Side-chain replacements in a minibinder against SycN

The target is the type III secretion chaperone SycN from Lampropedia aestuarii: MSLEQALTELGQNIQLEISPAQAAQGLQLRLDSQARLGIAAHETHVRVHISHPVQAYETSPLLLRALKQDTMASGDALIQHGWFEQDAQDWFVQAIQIPLEQINATRLLQAIDLLMSRFELLRAS

The starting design is a minibinder of 73 residues: GKLTIRAFEDDDGKLHVTAEYDDDDDDENLMFLFLIKKIGPNTLEVTAIVLRIDDDGDDFEVVAEKTEIFELQ

Predicted starting complex, target first:
């Protein structure tokens, strides 16, 4: 299934109309929590990422906690943790890469749910 | 341009990650995105991504990307 088709089906699952033009570019959404969801292809993988607005002092503690919570197994869904700053706003980022040949709406939904729940756990601890 | 990544853990256990990008064009609209993944008990996979953001802040271009493996003490 192509990324464009998977994004169209994803939109139906979350009750959002994603135009063919939007699906061809990838997906960028602002969520109710002020988080930003991004889904884009790069080479042989699709990167699903969620960026959360944070205070600058929160970034290092969040990163250290996230790295301590990561499993050391060679599991399929290792989460990348990161950060960036844009327009004087700091963002904490969590991302997962999915091989392009494995992409469908279900895998995208699972990735989104995983990243959202991992951030909730990360911030609560 | 050349992208160089440095990463180390200090005595307090804090992780320090920095990157330098030698940009021949002196581009002002560059941003650094760091992505870190633990791939072993003392091993980190660090990716630094240099992004150019256009004037509207809506579009970005990946200018450079480098992934390096770091062993922590």

The binder initially meets the target mainly through its third strand. The backbones of binder Phe34 and Ile36 hydrogen-bond to those of target Trp83 and His81, pairing strand with strand. Side chains alternate along a strand, so binder Met31, Leu33 and Leu35 face a patch formed by target Phe84, Val93, Gln80 and Arg47, while Phe34 and Ile36 face another around target Trp83, Leu63 and Leu67.

Every gain, loss and tie described here, like every structure, is a computational estimate and not a measurement. Each mutant is made from the best design so far, called the parent, and compared with it. Replacements are always in the binder.

1. Ile53Leu, in strand 4, scores level with the parent and is not kept. Isoleucine only grazes target Gln86, whereas leucine, which branches farther from the backbone, rests against it. The closer contact with this polar residue brings no evident benefit.

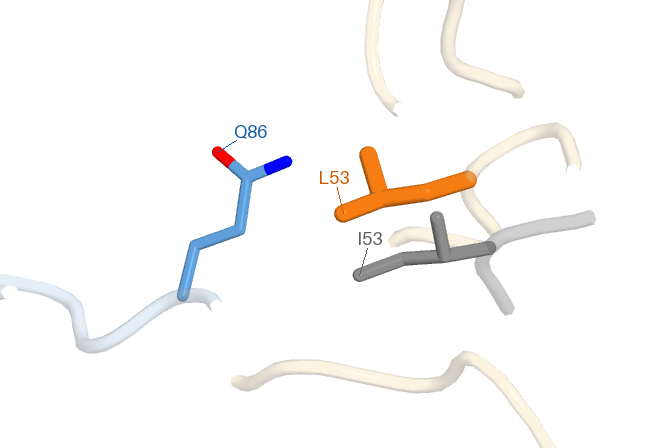
Ile53Leu beside target Gln86, with the old side chain in gray, the new one in orange and the target in blue. Here and below, any dashes link polar atoms that lie close in one sampled model; the discussion ignores those that don't recur across predictions.

2. Phe32Met, in strand 3, makes little difference to the prediction, so Phe32 stays. Both the aromatic ring and the flexible methionine merely brush target Trp83 and Phe84, which suggests that neither contributes much to the interface.

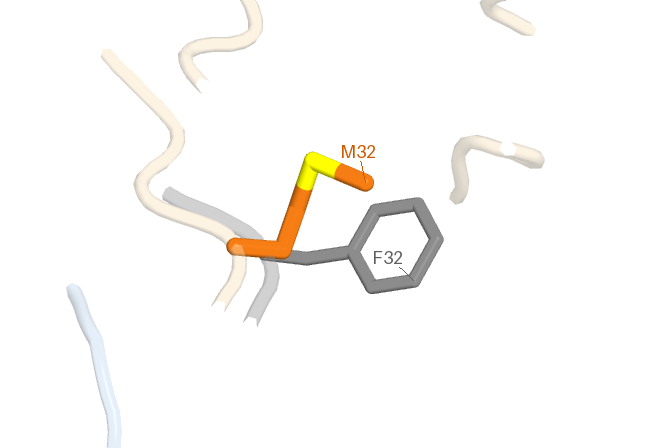
Phe32Met, with no target residue near enough to draw.

3. Lys14Asn, in strand 2, is predicted to bind more weakly and is dropped. The replacement shortens the side chain and removes a positive charge, but Lys14 has no steady contact with the target. The mutant cannot be placed on SycN with confidence, and the contacts do not explain the loss.

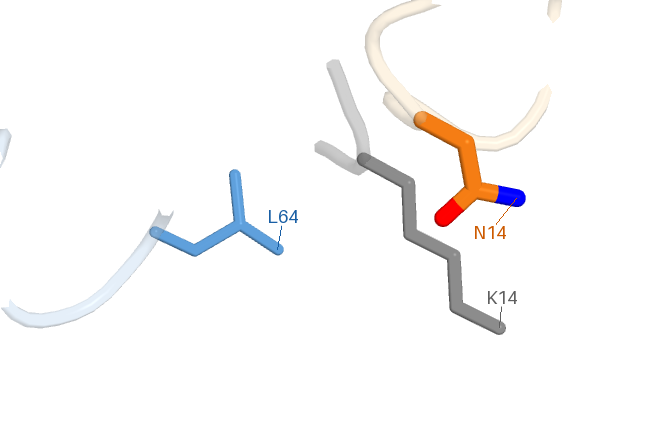
Lys14Asn, shown with target Leu64.

4. Leu33Ile, in strand 3, scores below the parent and is set aside. Leucine lies against target Phe84, while the mutant has no reliable bound arrangement. The side chains are equal in size and both hydrophobic, so shape is the likely issue: branching next to the backbone may fit this spot poorly.

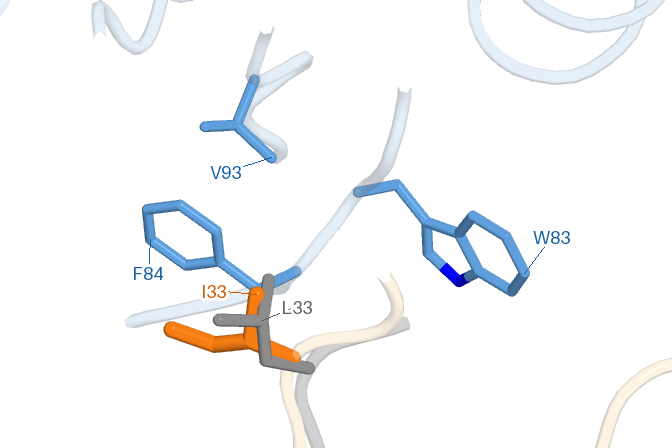
Leu33Ile among target Trp83, Phe84 and Val93.

5. Leu35Ile/Glu65Trp comes out behind in the prediction, and the parent stands. Leu35, in strand 3, sits against target Arg47, Gln80 and Val93, and Glu65, in strand 5, lightly touches target His42 and Arg47. The mutant's placement is uncertain. Moving the branch at position 35 could spoil the fit, as could trading an acid near arginine for a bulky ring, but the effects cannot be separated.

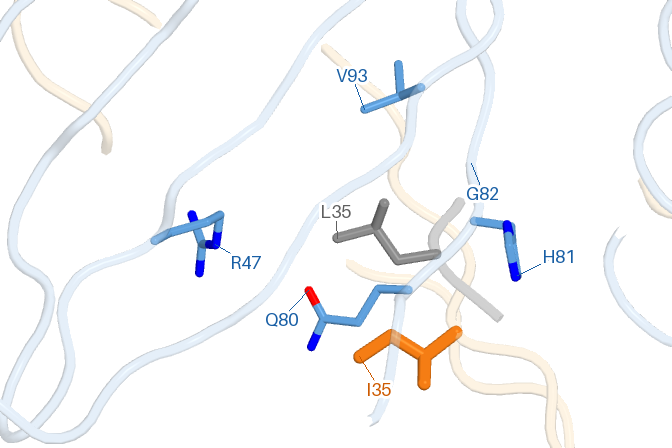
Leu35Ile with target Arg47, Gln80, His81, Gly82 and Val93.

6. With Ile49Ala, in strand 4, predicted binding weakens, so isoleucine is retained. It makes only marginal contact with target Arg47, yet cutting it back to a methyl group leaves the complex poorly defined. So slight a contact hardly explains this; perhaps the larger side chain also supports the binder's own sheet.

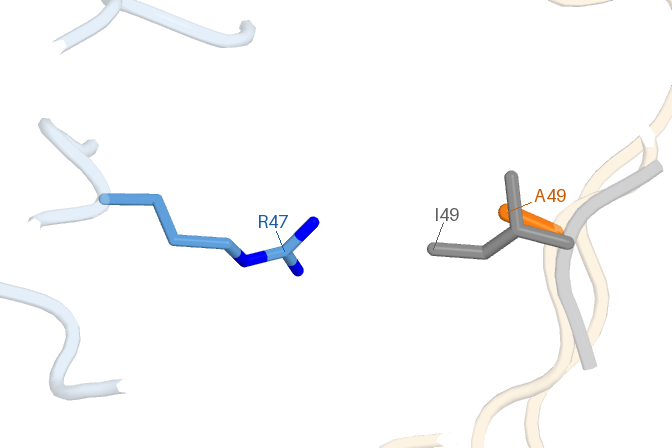
Ile49Ala near target Arg47, with the mutant laid onto the parent's pose.

7. Glu28Asp/Ile53Val scores about the same as the parent, and neither replacement is carried forward. Loop position 28 makes no lasting target contact with either acid, and valine at 53 skims target Gln86 just as isoleucine does. Together with mutant 1, this suggests that position 53 accepts various aliphatic side chains.

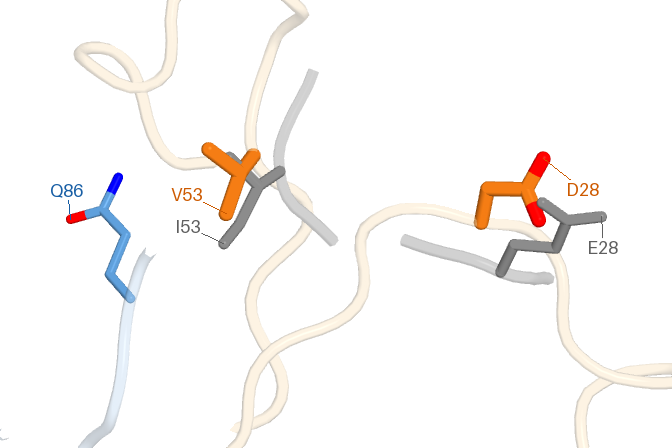
Glu28Asp/Ile53Val, shown with target Gln86.

8. Lys14Tyr/Gly57Glu is predicted to bind more weakly and is discarded. In the parent, Lys14 has no stable partner on the target and Gly57, in a loop, just reaches target Gln86. No dependable model of the mutant complex emerges. Losing Lys14 is also unfavorable in mutant 3, but losing a flexible loop glycine could matter too.

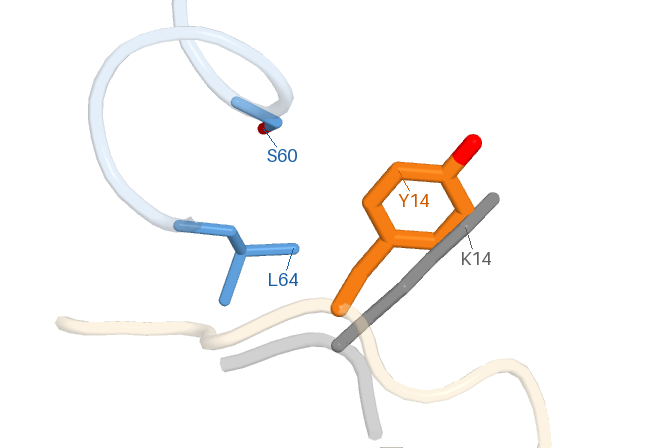
Lys14Tyr with target Ser60 and Leu64.

9. Leu33Met is predicted to bind more tightly and becomes the parent. Methionine preserves leucine's contact with target Phe84 and also reaches target Val93. A longer, unbranched side chain probably follows this hydrophobic surface more easily, a reading that also fits the poorer result with isoleucine.

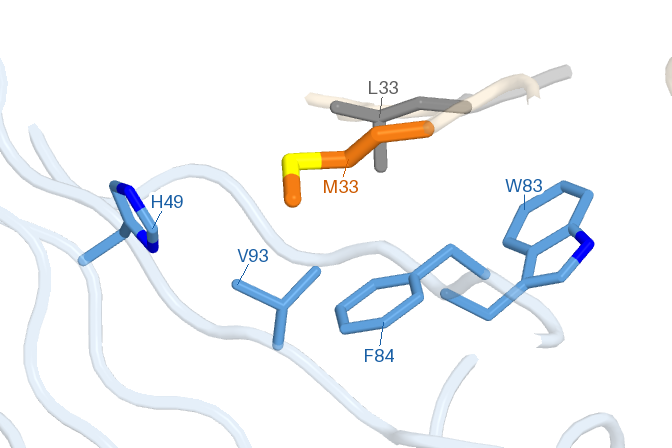
Leu33Met among target His49, Trp83, Phe84 and Val93.

10. Ile49Trp/Phe60Gln scores far below the parent and is not kept. Ile49 lies at the fringe of target Arg47, and Phe60, in strand 5, leans on target Phe84 and Gln86. Where the mutant would sit is unclear. Tryptophan may crowd position 49, glutamine may give up useful hydrophobic contact at 60, or both.

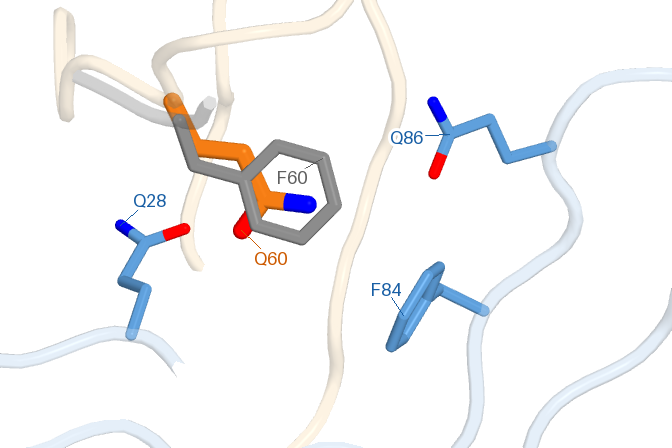
Phe60Gln with target Gln28, Phe84 and Gln86.

11. Gly57Tyr falls behind in the prediction, leaving glycine in place. In the current parent, the Gly57 backbone hydrogen-bonds to target Gln86. Tyrosine loses that bond and lies against target Arg36 instead. Glycine allows backbone angles that other residues resist, so the loop may depend on it, which would be consistent with mutant 8 as well.

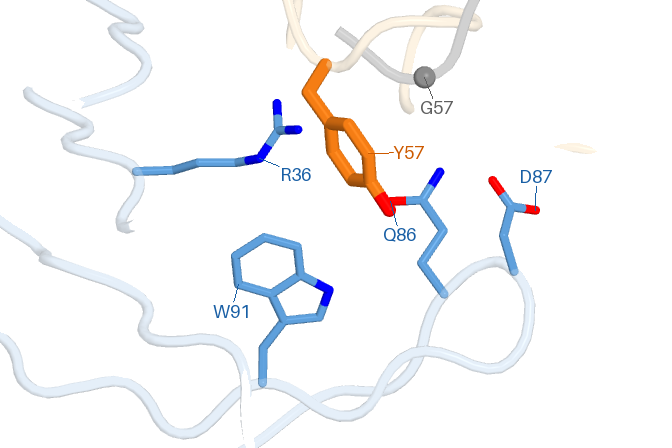
Gly57Tyr with target Arg36, Gln86, Asp87 and Trp91.

12. Leu35Asp is predicted to bind far more weakly and is rejected. Leu35 now nestles among target Arg47, Gln80, Val93 and Ala95, and the mutant yields no trustworthy arrangement. An acid might seem attractive beside arginine, but it probably sacrifices hydrophobic packing and puts a charge where water has limited access.

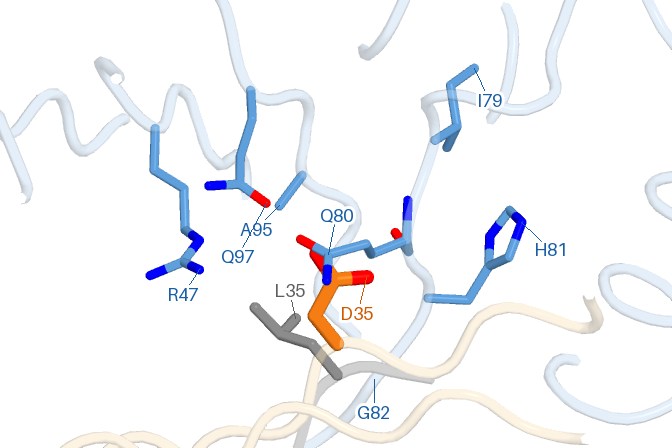
Leu35Asp laid onto the parent's pose, with target residues including Arg47, Gln80 and Ala95.

13. Ile36Leu, in strand 3, comes out far ahead in the prediction and joins Met33 in the new parent. Leucine has the same partners as isoleucine: its side chain meets target Leu63, Leu67 and Trp83, and its backbone pairs with target His81. The difference appears at binder Lys38, which gains a backbone hydrogen bond to target Asp70 and contact with target Thr71. Moving the branch outward may let this end of the strand settle against the target helix.

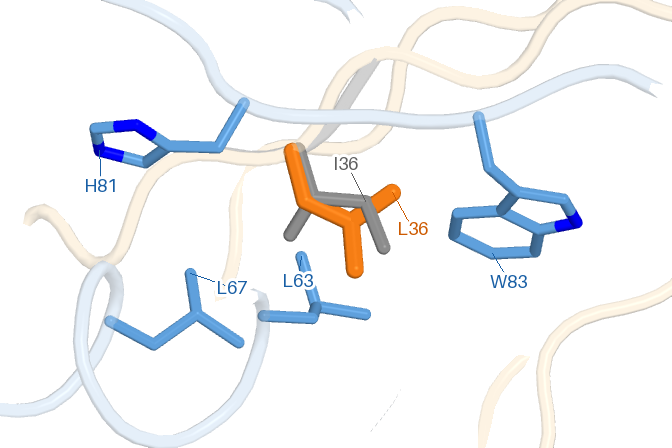
Ile36Leu among target Leu63, Leu67, His81 and Trp83.

14. Leu35Ala/Lys37Ile scores far below the parent, which is retained. In that parent, Lys37 of strand 3 forms a salt bridge with target Asp70, hydrogen-bonds to the backbones of target Asp76 and Ala77, and rests on Ala77. Isoleucine cannot supply those polar interactions, and alanine is too short to fill Leu35's place by target Val93 and Ala95. Either loss could explain the result, though the mutant's own contacts are too uncertain to read.

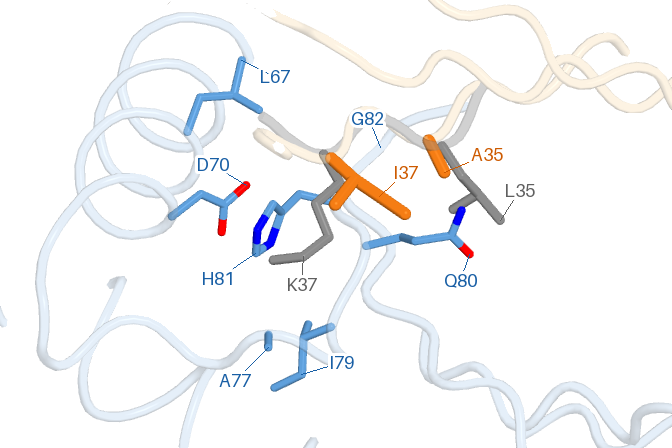
Leu35Ala/Lys37Ile laid onto the parent's pose, with target residues including Asp70, Ala77 and Gln80.

15. Asp59Glu, in the loop before strand 5, leaves predicted binding essentially unchanged and is not adopted. Glutamate keeps the negative charge and adds a methylene group, but like aspartate it only brushes target Gln28.

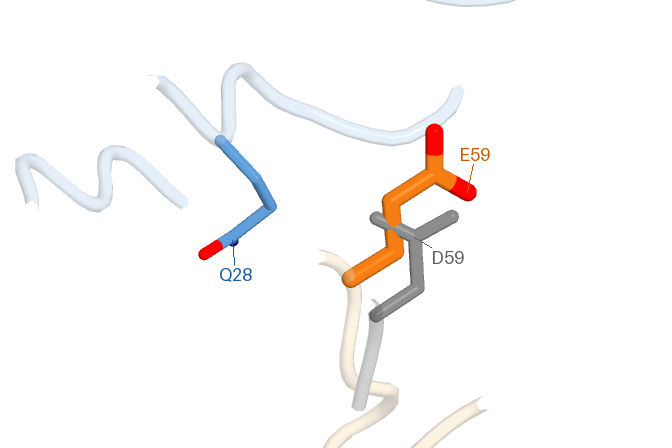
Asp59Glu beside target Gln28.

16. Asp11Ala roughly ties with the parent in the prediction, so Asp11 stays. Neither residue at this loop position holds a steady target contact. Elsewhere, binder Lys37 picks up a hydrogen bond to the backbone of target Ile79, showing that an added bond in a model need not improve its standing.

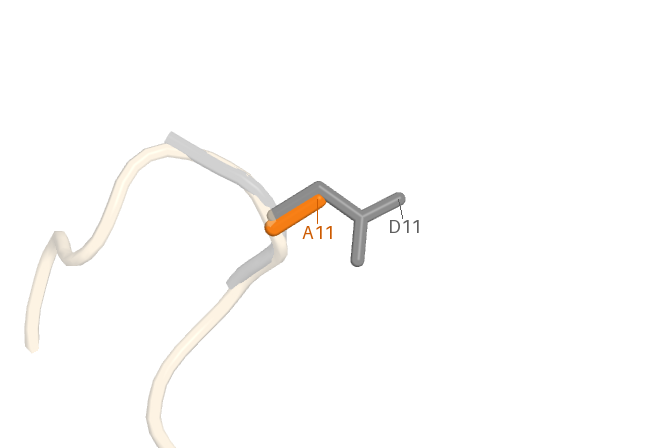
Asp11Ala, with no target residue close enough to show.

17. Asp59Glu/Phe60Leu is predicted to bind more tightly, and both replacements are kept. In the parent, Phe60 only grazes target Gln28. Leu60 fits against target Leu27, Gln28 and Gly38, while its backbone hydrogen-bonds to target Gln25 and the backbone of Gly26. Glu59 skims a wider area around target Ala21, Gln22 and Gln28.

The surrounding contacts shift too. The backbone hydrogen bond of binder Gly57 moves from target Gln86 to Gln28, binder Ile53 leaves Gln86, and binder Asp58 loses a salt bridge with target Arg30. Meanwhile, binder Met33 reaches target His49, and Lys37 bonds to the backbone of target Ile79. Since Asp59Glu alone is neutral in the same parent, Phe60Leu is the likely driver, though the two may cooperate. The smaller leucine perhaps lets this segment lie along the target strand.

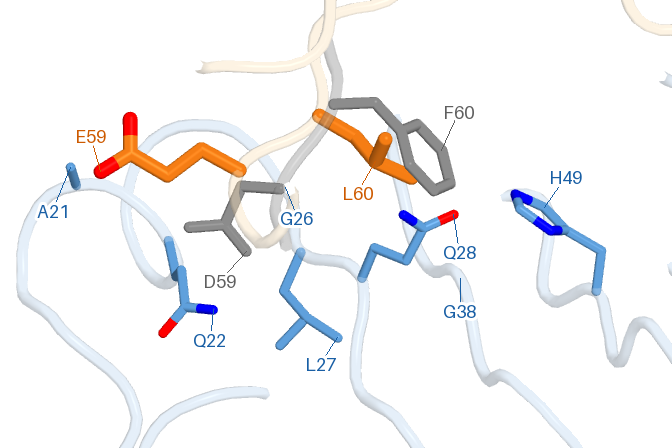
Asp59Glu/Phe60Leu with target residues including Gly26, Leu27, Gln28 and Gly38, the old binder laid onto the new pose.

The best design overall carries Leu33Met/Ile36Leu/Asp59Glu/Phe60Leu: GKLTIRAFEDDDGKLHVTAEYDDDDDDENLMFMFLLKKIGPNTLEVTAIVLRIDDDGDELEVVAEKTEIFELQ

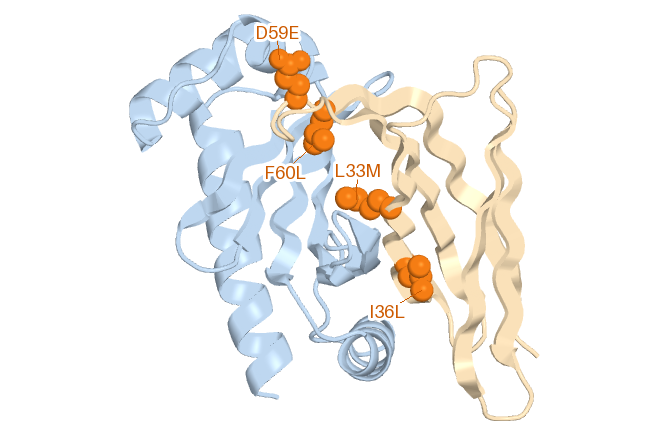
The whole final complex, with the target in pale blue, the binder in pale orange and side chains that differ from the start as orange spheres.

This design scores far above the starting one, and its interface is modelled with confidence. The predictions favor a binder strand paired through positions 34 and 36 with target Trp83 and His81, carrying hydrophobic side chains of particular shapes. Methionine suits position 33, against target His49, Phe84 and Val93. Leucine suits position 35, by target Val93 and Ala95, and position 36, by target Leu67 and Trp83. At the strand's end, Lys37 offers a positive charge to target Asp70, while the Lys38 backbone bonds to the same residue.

Beyond this strand, the predictions favor glycine at 57 and leucine at 60, tested alongside Glu59, with that segment lying against target Gln25 to Gln28. They also favor keeping Ile49, which ends up against target Arg47, the salt-bridge partner of binder Glu65. Positions 11, 28, 32, 53 and 59 appear tolerant of the replacements tried.

The predictions disfavor isoleucine at 33 or 36, an acid at 35, alanine at 49, tyrosine at 57 and, for unexplained reasons, asparagine in place of Lys14. The case for keeping Lys37 and Glu65 is less direct, resting on their contacts and on double mutants. Along the central strand, hydrophobicity alone appears insufficient, since even the position of a branch can change predicted binding greatly.